The target is a toxin from Pseudomonadota, possibly a single domain of it: MRELVKRPRARQDLKDIWRYGFETWGETQADHYLAELDAGMALLREHPALGKARDELRPGYRCLQINEHLVYYLVTPSVIRIVRVLHVRMDPDRHSLSEKNGR

The starting nanobody, numbered sequentially along its chain: QVQLQESGGGLVQAGGSLRLSCAASGRTSKILINGWFRQAPGKEREFVAAIGGLGGSTNYADSVKGRFTISRDNAKNTVYLQMNSLKPEDTAVYYCAAVAKERNGGVEIYWGQGTQVTVSS

Modelled complex:
């Protein structure tokens, strides 16, 4: 089974999602929303092709929607690499999929 | 622990319909995502459909979009897969899955035993 790893920017995306959820709905709902994202990412370890191919954005990229967010990821022989987690209303071309720590 | 039991499989002619059910028992309040997968002889298991979240967000494999519908009845702890316009290529063992929160903060995937669907031409 492949290891699931997150780029620094994806970790920041998840932190921002939690913070928004906390401010909007409170801690319980924010924690639950993040648990649902974690559950979806766990399925990627079992079935890496679960998300749609998005080679038009960048070769090898795939995308899985969980609730209102899109999980962008890459698959290698040993890892599932989470690149970004963006709200469905966000334009991935405006939010660089290749950046590590910044915009 | 979560236990899953599929039902509703069988033999159907191409163009026909079937509805699969997946009954969950055990720690069902910890289930975050339900899904359906399938495996044809000699092939790897492939994703079919998933439902999760408070809003019941759904995801489908491209090969089944527009023909299959996943739904969930939380009062019955049961997930359904409505399969319409069936094709011989849909022949497979269908497995239901549940991704659940565990005590240690992680998640675990639980699988049913599978139900055979055979679509004849």
């Amino acid at each position: 089974m492949r290891e699931l790893v997150k780029r620094p920017r994806a970790r920041q995306d998840l932190k921002d999602i939690w913070r928004y959820g906390f401010e909007t709905w409170g801690e319980t709902q924010a924690d639950h929303y993040l648990a649902e994202l974690d559950a979806g990412m766990a399925l990627l370890r079992e079935h890496p092709a679960l998300g749609k191919a998005r080679d038009e954005l960048r070769p090898g990229y795939r995308c899985l929607q969980i609730n209102e967010h899109l999980v962008y990821y890459l698959v290698t022989p040993s890892v599932i690499r989470i690149v970004r987690v963006l709200h469905v209303r966000m334009d991935p071309d405006r939010h660089s999929l290749s950046e590590k720590n910044g915009r | 622990q979560v236990q899953l039991q599929e039902s509703g499989g069988g033999l159907v002619q191409a163009g026909g319909s079937l509805r699969l059910s997946c009954a969950a028992s055990g720690r069902t309040s910890k289930i975050l995502i339900n899904g359906w997968f399938r495996q044809a002889p000699g092939k790897e298991r492939e994703f079919v459909a998933a439902i999760g979240g408070l809003g019941g967000s759904t995801n489908y494999a491209d090969s089944v979009k527009g023909r299959f519908t996943i739904s969930r009845d939380n009062a019955k702890n049961t997930v359904y897969l409505q399969m319409n316009s069936l094709k011989p290529e849909d022949t497979a063992v269908y497995y239901c899955a549940a991704v659940a929160k565990e005590r240690n903060g992680g998640v675990e995937i639980y699988w049913g035993q599978g139900t055979q669907v055979t679509v004849s031409s």

Nothing here has been made or tested, so every structure and binding effect is a prediction.

The first step is K101P in the binder's CDR3, and the modelled interaction gets weaker. The lysine lies against the target's A35, while the proline variant has no reliable docked structure. Proline's rigid backbone may not suit this loop. The starting design remains the baseline.

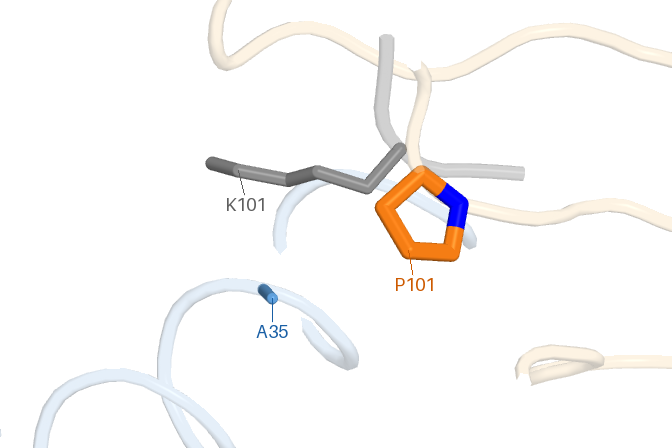
K101P beside the target's A35, with the old side chain in gray, the new one in orange and target residues in blue. In every panel, a dashed line is a polar contact in that particular model; the text goes by what most predictions agree on, which may be fewer bonds.

Next come G53E and S57R in CDR2 and I109Y in CDR3, which together underperform badly in silico. G53 and S57 only graze the target, near its N67, while I109 rests on its L43 and E46. No convincing complex emerges, so the cause is unclear, and none is kept.

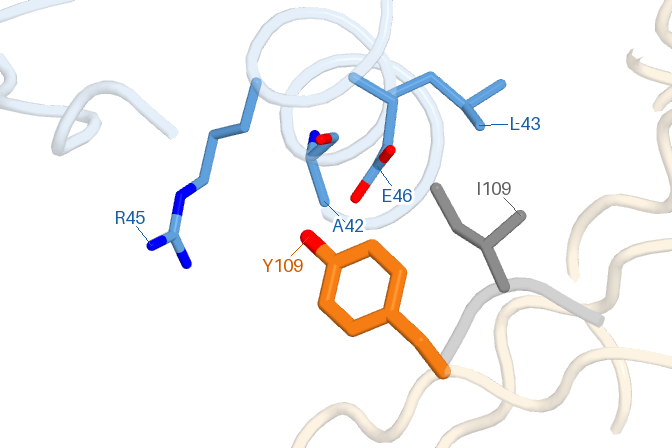
I109Y near the target's A42, L43, R45 and E46.

The same positions then take G53K, S57L and I109R, a set computed to be strongly unfavorable. Again the binder finds no dependable placement. Burying charge against the target's L43 could be costly, but the CDR2 replacements may matter as much.

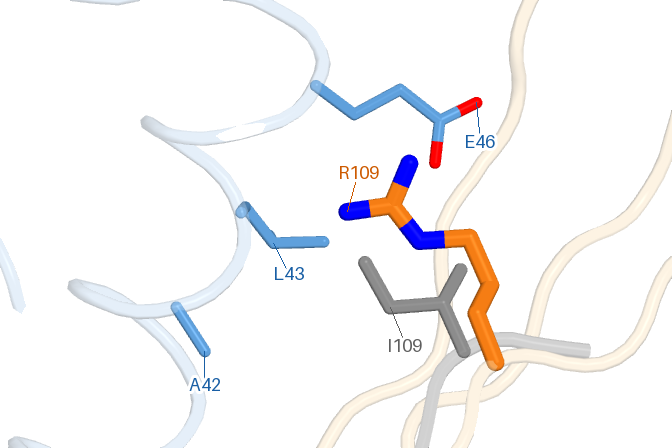
I109R near the target's A42, L43 and E46.

With G52T and L54G in CDR2 and V107H in CDR3, the modelled interaction gets stronger. Position 52, previously without a steady contact, now hydrogen-bonds to the target's N67. G54 gives up packing on the target's H32 but keeps the backbone hydrogen bond to E36, and H107 extends from the target's A39 to D38 and A42. The new polar anchor is a plausible contributor, though the three cannot be separated. All enter the baseline.

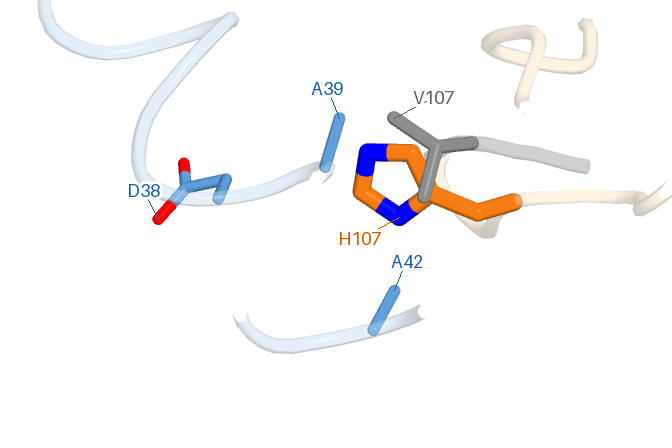
V107H with the target's D38, A39 and A42.

H107I follows on its own and is expected to give a stronger binder. The contacts do not explain why: isoleucine only brushes the target's A35, D38, A39 and A42, where histidine packed on the last three. An aliphatic side chain may simply suit this alanine-rich helix face better. I107 is carried forward.

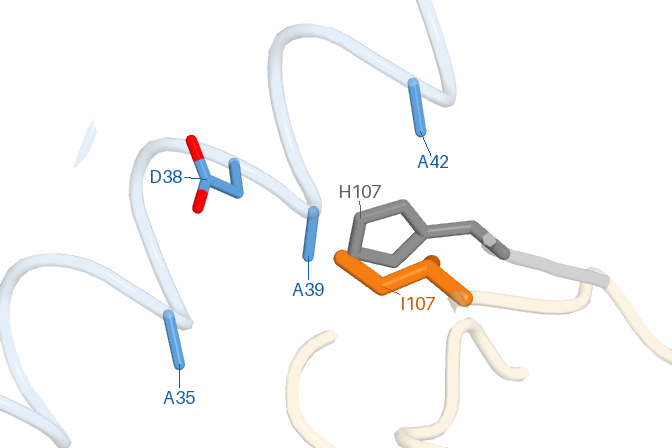
H107I among the target's A35, D38, A39 and A42.

The CDR2 pair G53W and G54F outperforms the baseline in silico. Both glycines had only a light touch on the target's E36 by this point. Now both positions make backbone hydrogen bonds to it, and F54 packs on the target's H32 and E36. The binder's G55 also gains a bond to E36, and S57 one to N67. The larger residues may settle the loop into a better bonding shape. Both stay.

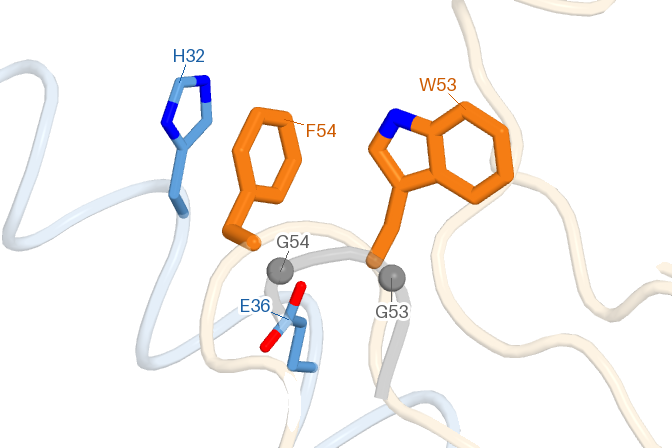
G53W and G54F beside the target's H32 and E36.

Combining L32F in CDR1 with F54R and I107G is computed to be unfavorable. F32 no longer reaches the target's A39, and G107 scarcely meets A42. R54 gains a hydrogen bond to the target's Q29 but stops packing on E36. Lost nonpolar contact may outweigh the new bond, and the baseline stands.

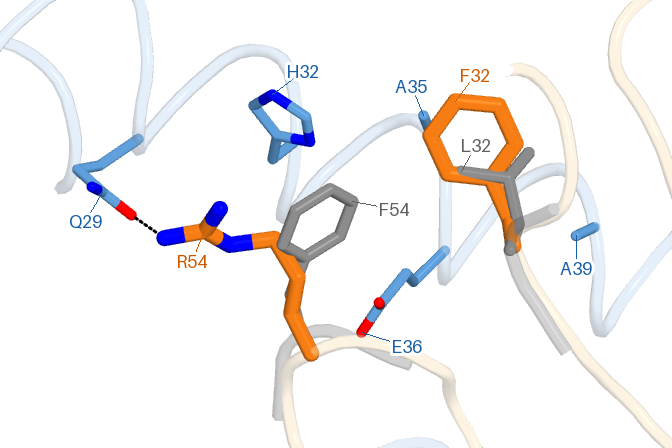
L32F and F54R with the target's Q29, H32, A35, E36 and A39.

When I109W is tried alone, the modelled interaction gets weaker. Tryptophan covers the same target residues as isoleucine, L43 and E46. Elsewhere, the binder's L32 loses the target's E36, V99 loses L43, and D62 loses a salt bridge to the target's K52. The ring may shift the binder without adding reach in this setting, and it is set aside.

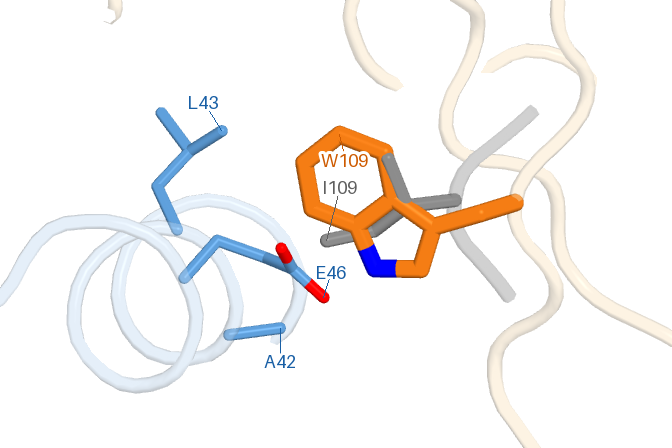
I109W against the target's A42, L43 and E46.

A step with T52P, F54M and I109E is expected to give a much weaker binder. No trustworthy complex forms. Proline lacks the hydroxyl that bonded to the target's N67, and glutamate would bring negative charge toward the target's E46, so either could contribute.

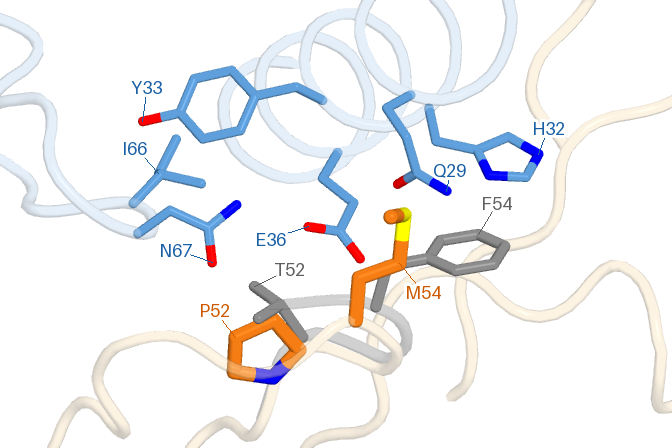
T52P and F54M near the target's Q29, H32, Y33, E36, I66 and N67.

L32I, G55Q and S57Y together leave the modelled interaction about the same. I32 keeps leucine's contacts, and Q55 adds packing on the target's Y33, E36 and N67. Y57 trades hydrogen bonds to N67 for packing along the target's Q65, I66 and N67. Gains and losses may cancel, and the baseline is unchanged.

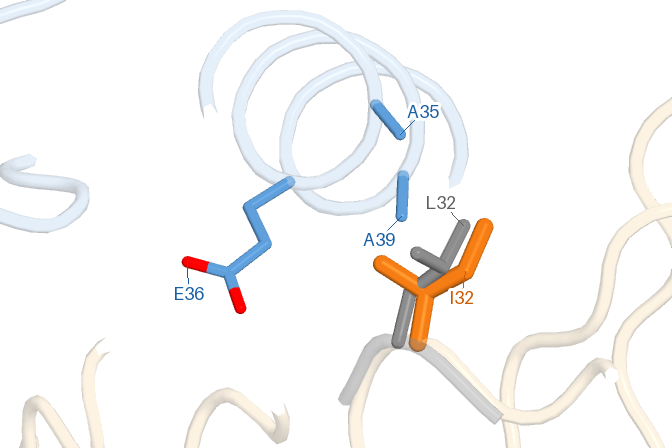
L32I beside the target's A35, E36 and A39.

The single CDR1 replacement I33R is computed to be highly unfavorable. Isoleucine sits on the target's A39 and L43, and with arginine the binder has no credible docking position. A long, charged side chain probably fits this greasy patch poorly, so I33 stays.

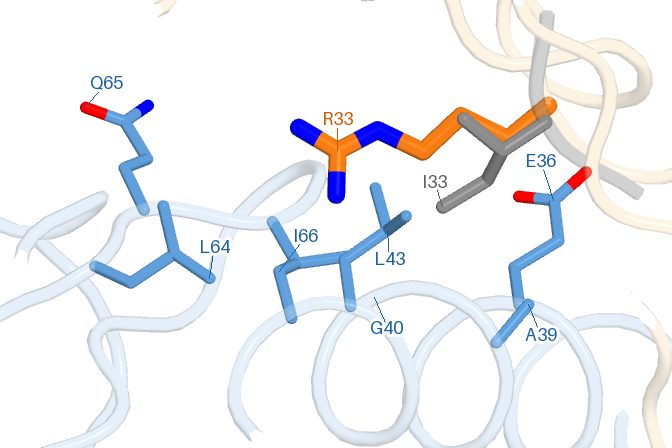
I33R with the target's E36, A39, G40, L43, L64, Q65 and I66.

With F54I and S57L, the design falls far short of the baseline in silico. I54 retains phenylalanine's contacts, but L57 exchanges hydrogen bonds to the target's N67 for packing. The binder also loses the G55 bond to the target's E36 and the D62 salt bridge. Y57 gave up the same N67 bonds without a net penalty, so wider disruption of the polar network is the likelier explanation.

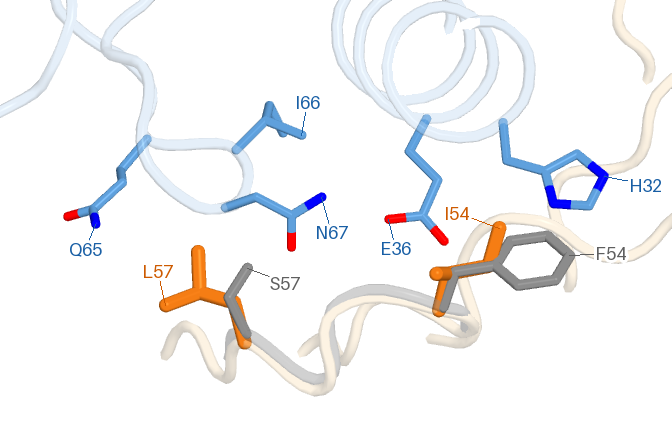
F54I and S57L with the target's H32, E36, Q65, I66 and N67.

Three tyrosines, F54Y, N59Y and V99Y, are expected to make a weaker binder. Y54 behaves like phenylalanine, Y59 keeps its bond to the target's Q65 backbone while reaching L50 and L64, and Y99 shifts from the target's A39 to A42. Framework contacts rearrange, while the binder's I33 stops packing on L43 and T52 on N67. The added bulk may be displacing neighbors, and none is retained.

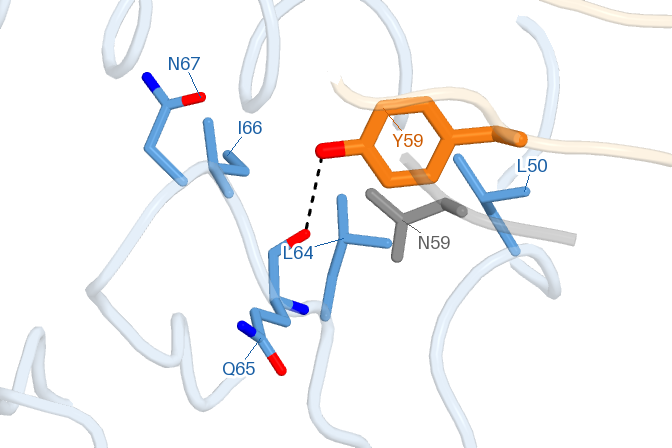
N59Y near the target's L50, L64, Q65, I66 and N67.

After T52G and F54S, the modelled interaction gets much weaker. G52 loses the hydrogen bond to the target's N67. S54 adds a bond to the target's E36 but loses its packing there and on H32. The G55 bond to E36 and an S57 bond to N67 also vanish, suggesting that the loop's contacts support one another. The baseline holds.

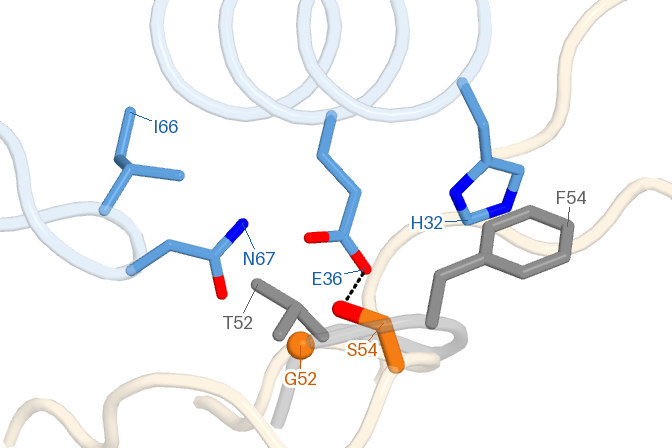
T52G and F54S beside the target's H32, E36, I66 and N67.

The combination of L32A, G55S and I109W is computed to be favorable. A32 lets go of the target's A39 but keeps A35 and E36. S55 adds hydrogen bonds to both E36 and N67, linking the target's helix to its loop, and W109 now reaches A42 as well as L43 and E46. Since I109W alone was predicted to hurt, its companions either compensate for it or help it fit. All three join the baseline.

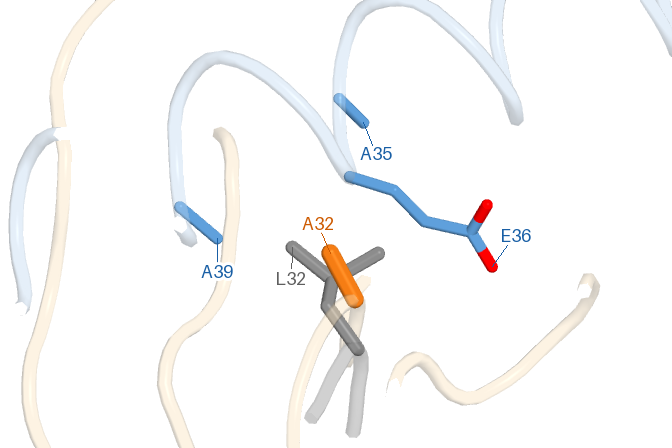
L32A beside the target's A35, E36 and A39.

S55A, S57T and I107V then underperform by a wide margin in silico. A55 loses every hydrogen bond serine made to the target's E36 and N67. T57 still bonds to N67, though no longer to its backbone, and V107 keeps the contact with the target's D38. The missing hydroxyl at 55 is the leading suspect, although it is not isolated. The set is dropped.

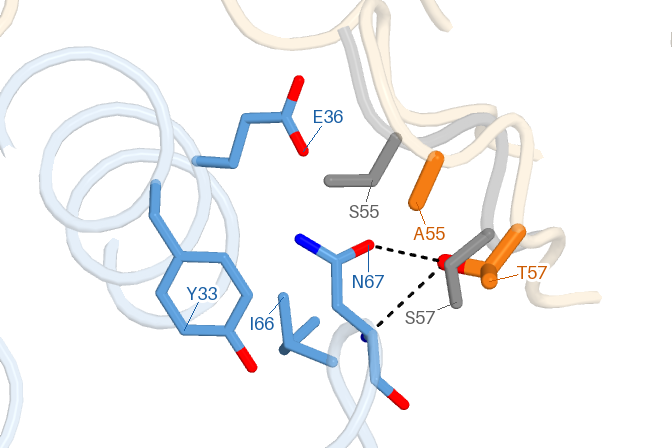
S55A and S57T with the target's Y33, E36, I66 and N67.

A32D, I33G and N59D are expected to yield a far weaker binder. The complex can no longer be modelled with confidence. D32 would put an acid beside the target's E36, G33 removes the side chain resting on A39, and D59 cannot donate a side-chain hydrogen bond to the Q65 backbone. Any of these could be responsible.

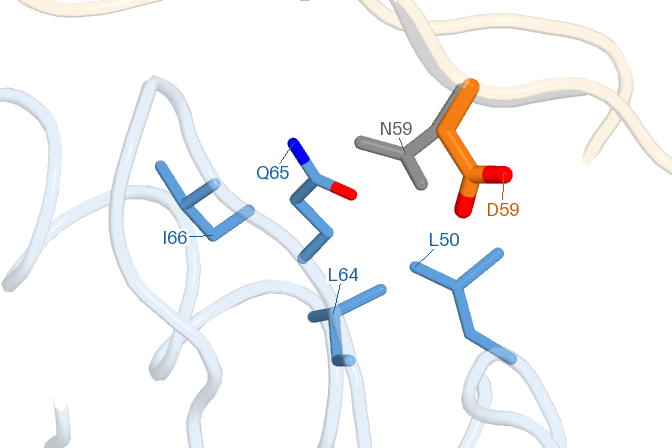
N59D laid onto the baseline's pose, near the target's L50, L64, Q65 and I66.

The best design carries L32A, G52T, G53W, L54F, G55S, V107I and I109W. It has a confidently modelled interface and is expected to be a much stronger binder than the start.

Its sequence is: QVQLQESGGGLVQAGGSLRLSCAASGRTSKIAINGWFRQAPGKEREFVAAITWFSGSTNYADSVKGRFTISRDNAKNTVYLQMNSLKPEDTAVYYCAAVAKERNGGIEWYWGQGTQVTVSS

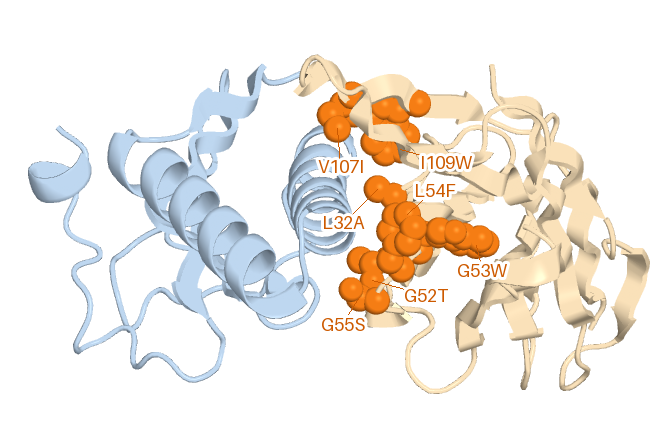
The final complex, with the target in pale blue, the binder in pale orange and side chains that differ from the start as orange spheres.

For this target, the predictions favor a CDR2 that hydrogen-bonds to both the target's E36 and N67. That means small hydroxyl side chains at binder positions 52, 55 and 57, backbone bonds from 53 to 55, and N59 meeting the target's Q65 backbone. W53 and F54 accompany this network, with F54 covering the target's H32, though neither was tried alone.

Along the target's helix from A35 to E46, they favor mostly nonpolar binder residues: alanine at 32, isoleucine at 33 and 107, and valine at 99. Tryptophan at 109 appears in the best design but is unfavorable by itself. The binder's K101 forms a salt bridge with the target's D38, and framework F47 rests on the target's H47 and L50.

The clearest things to avoid are arginine at 33 and proline at 101. Combined replacements also argue, less directly, against removing the hydroxyls at 52 and 55, placing charge at 109, or adding acids near the target's E36.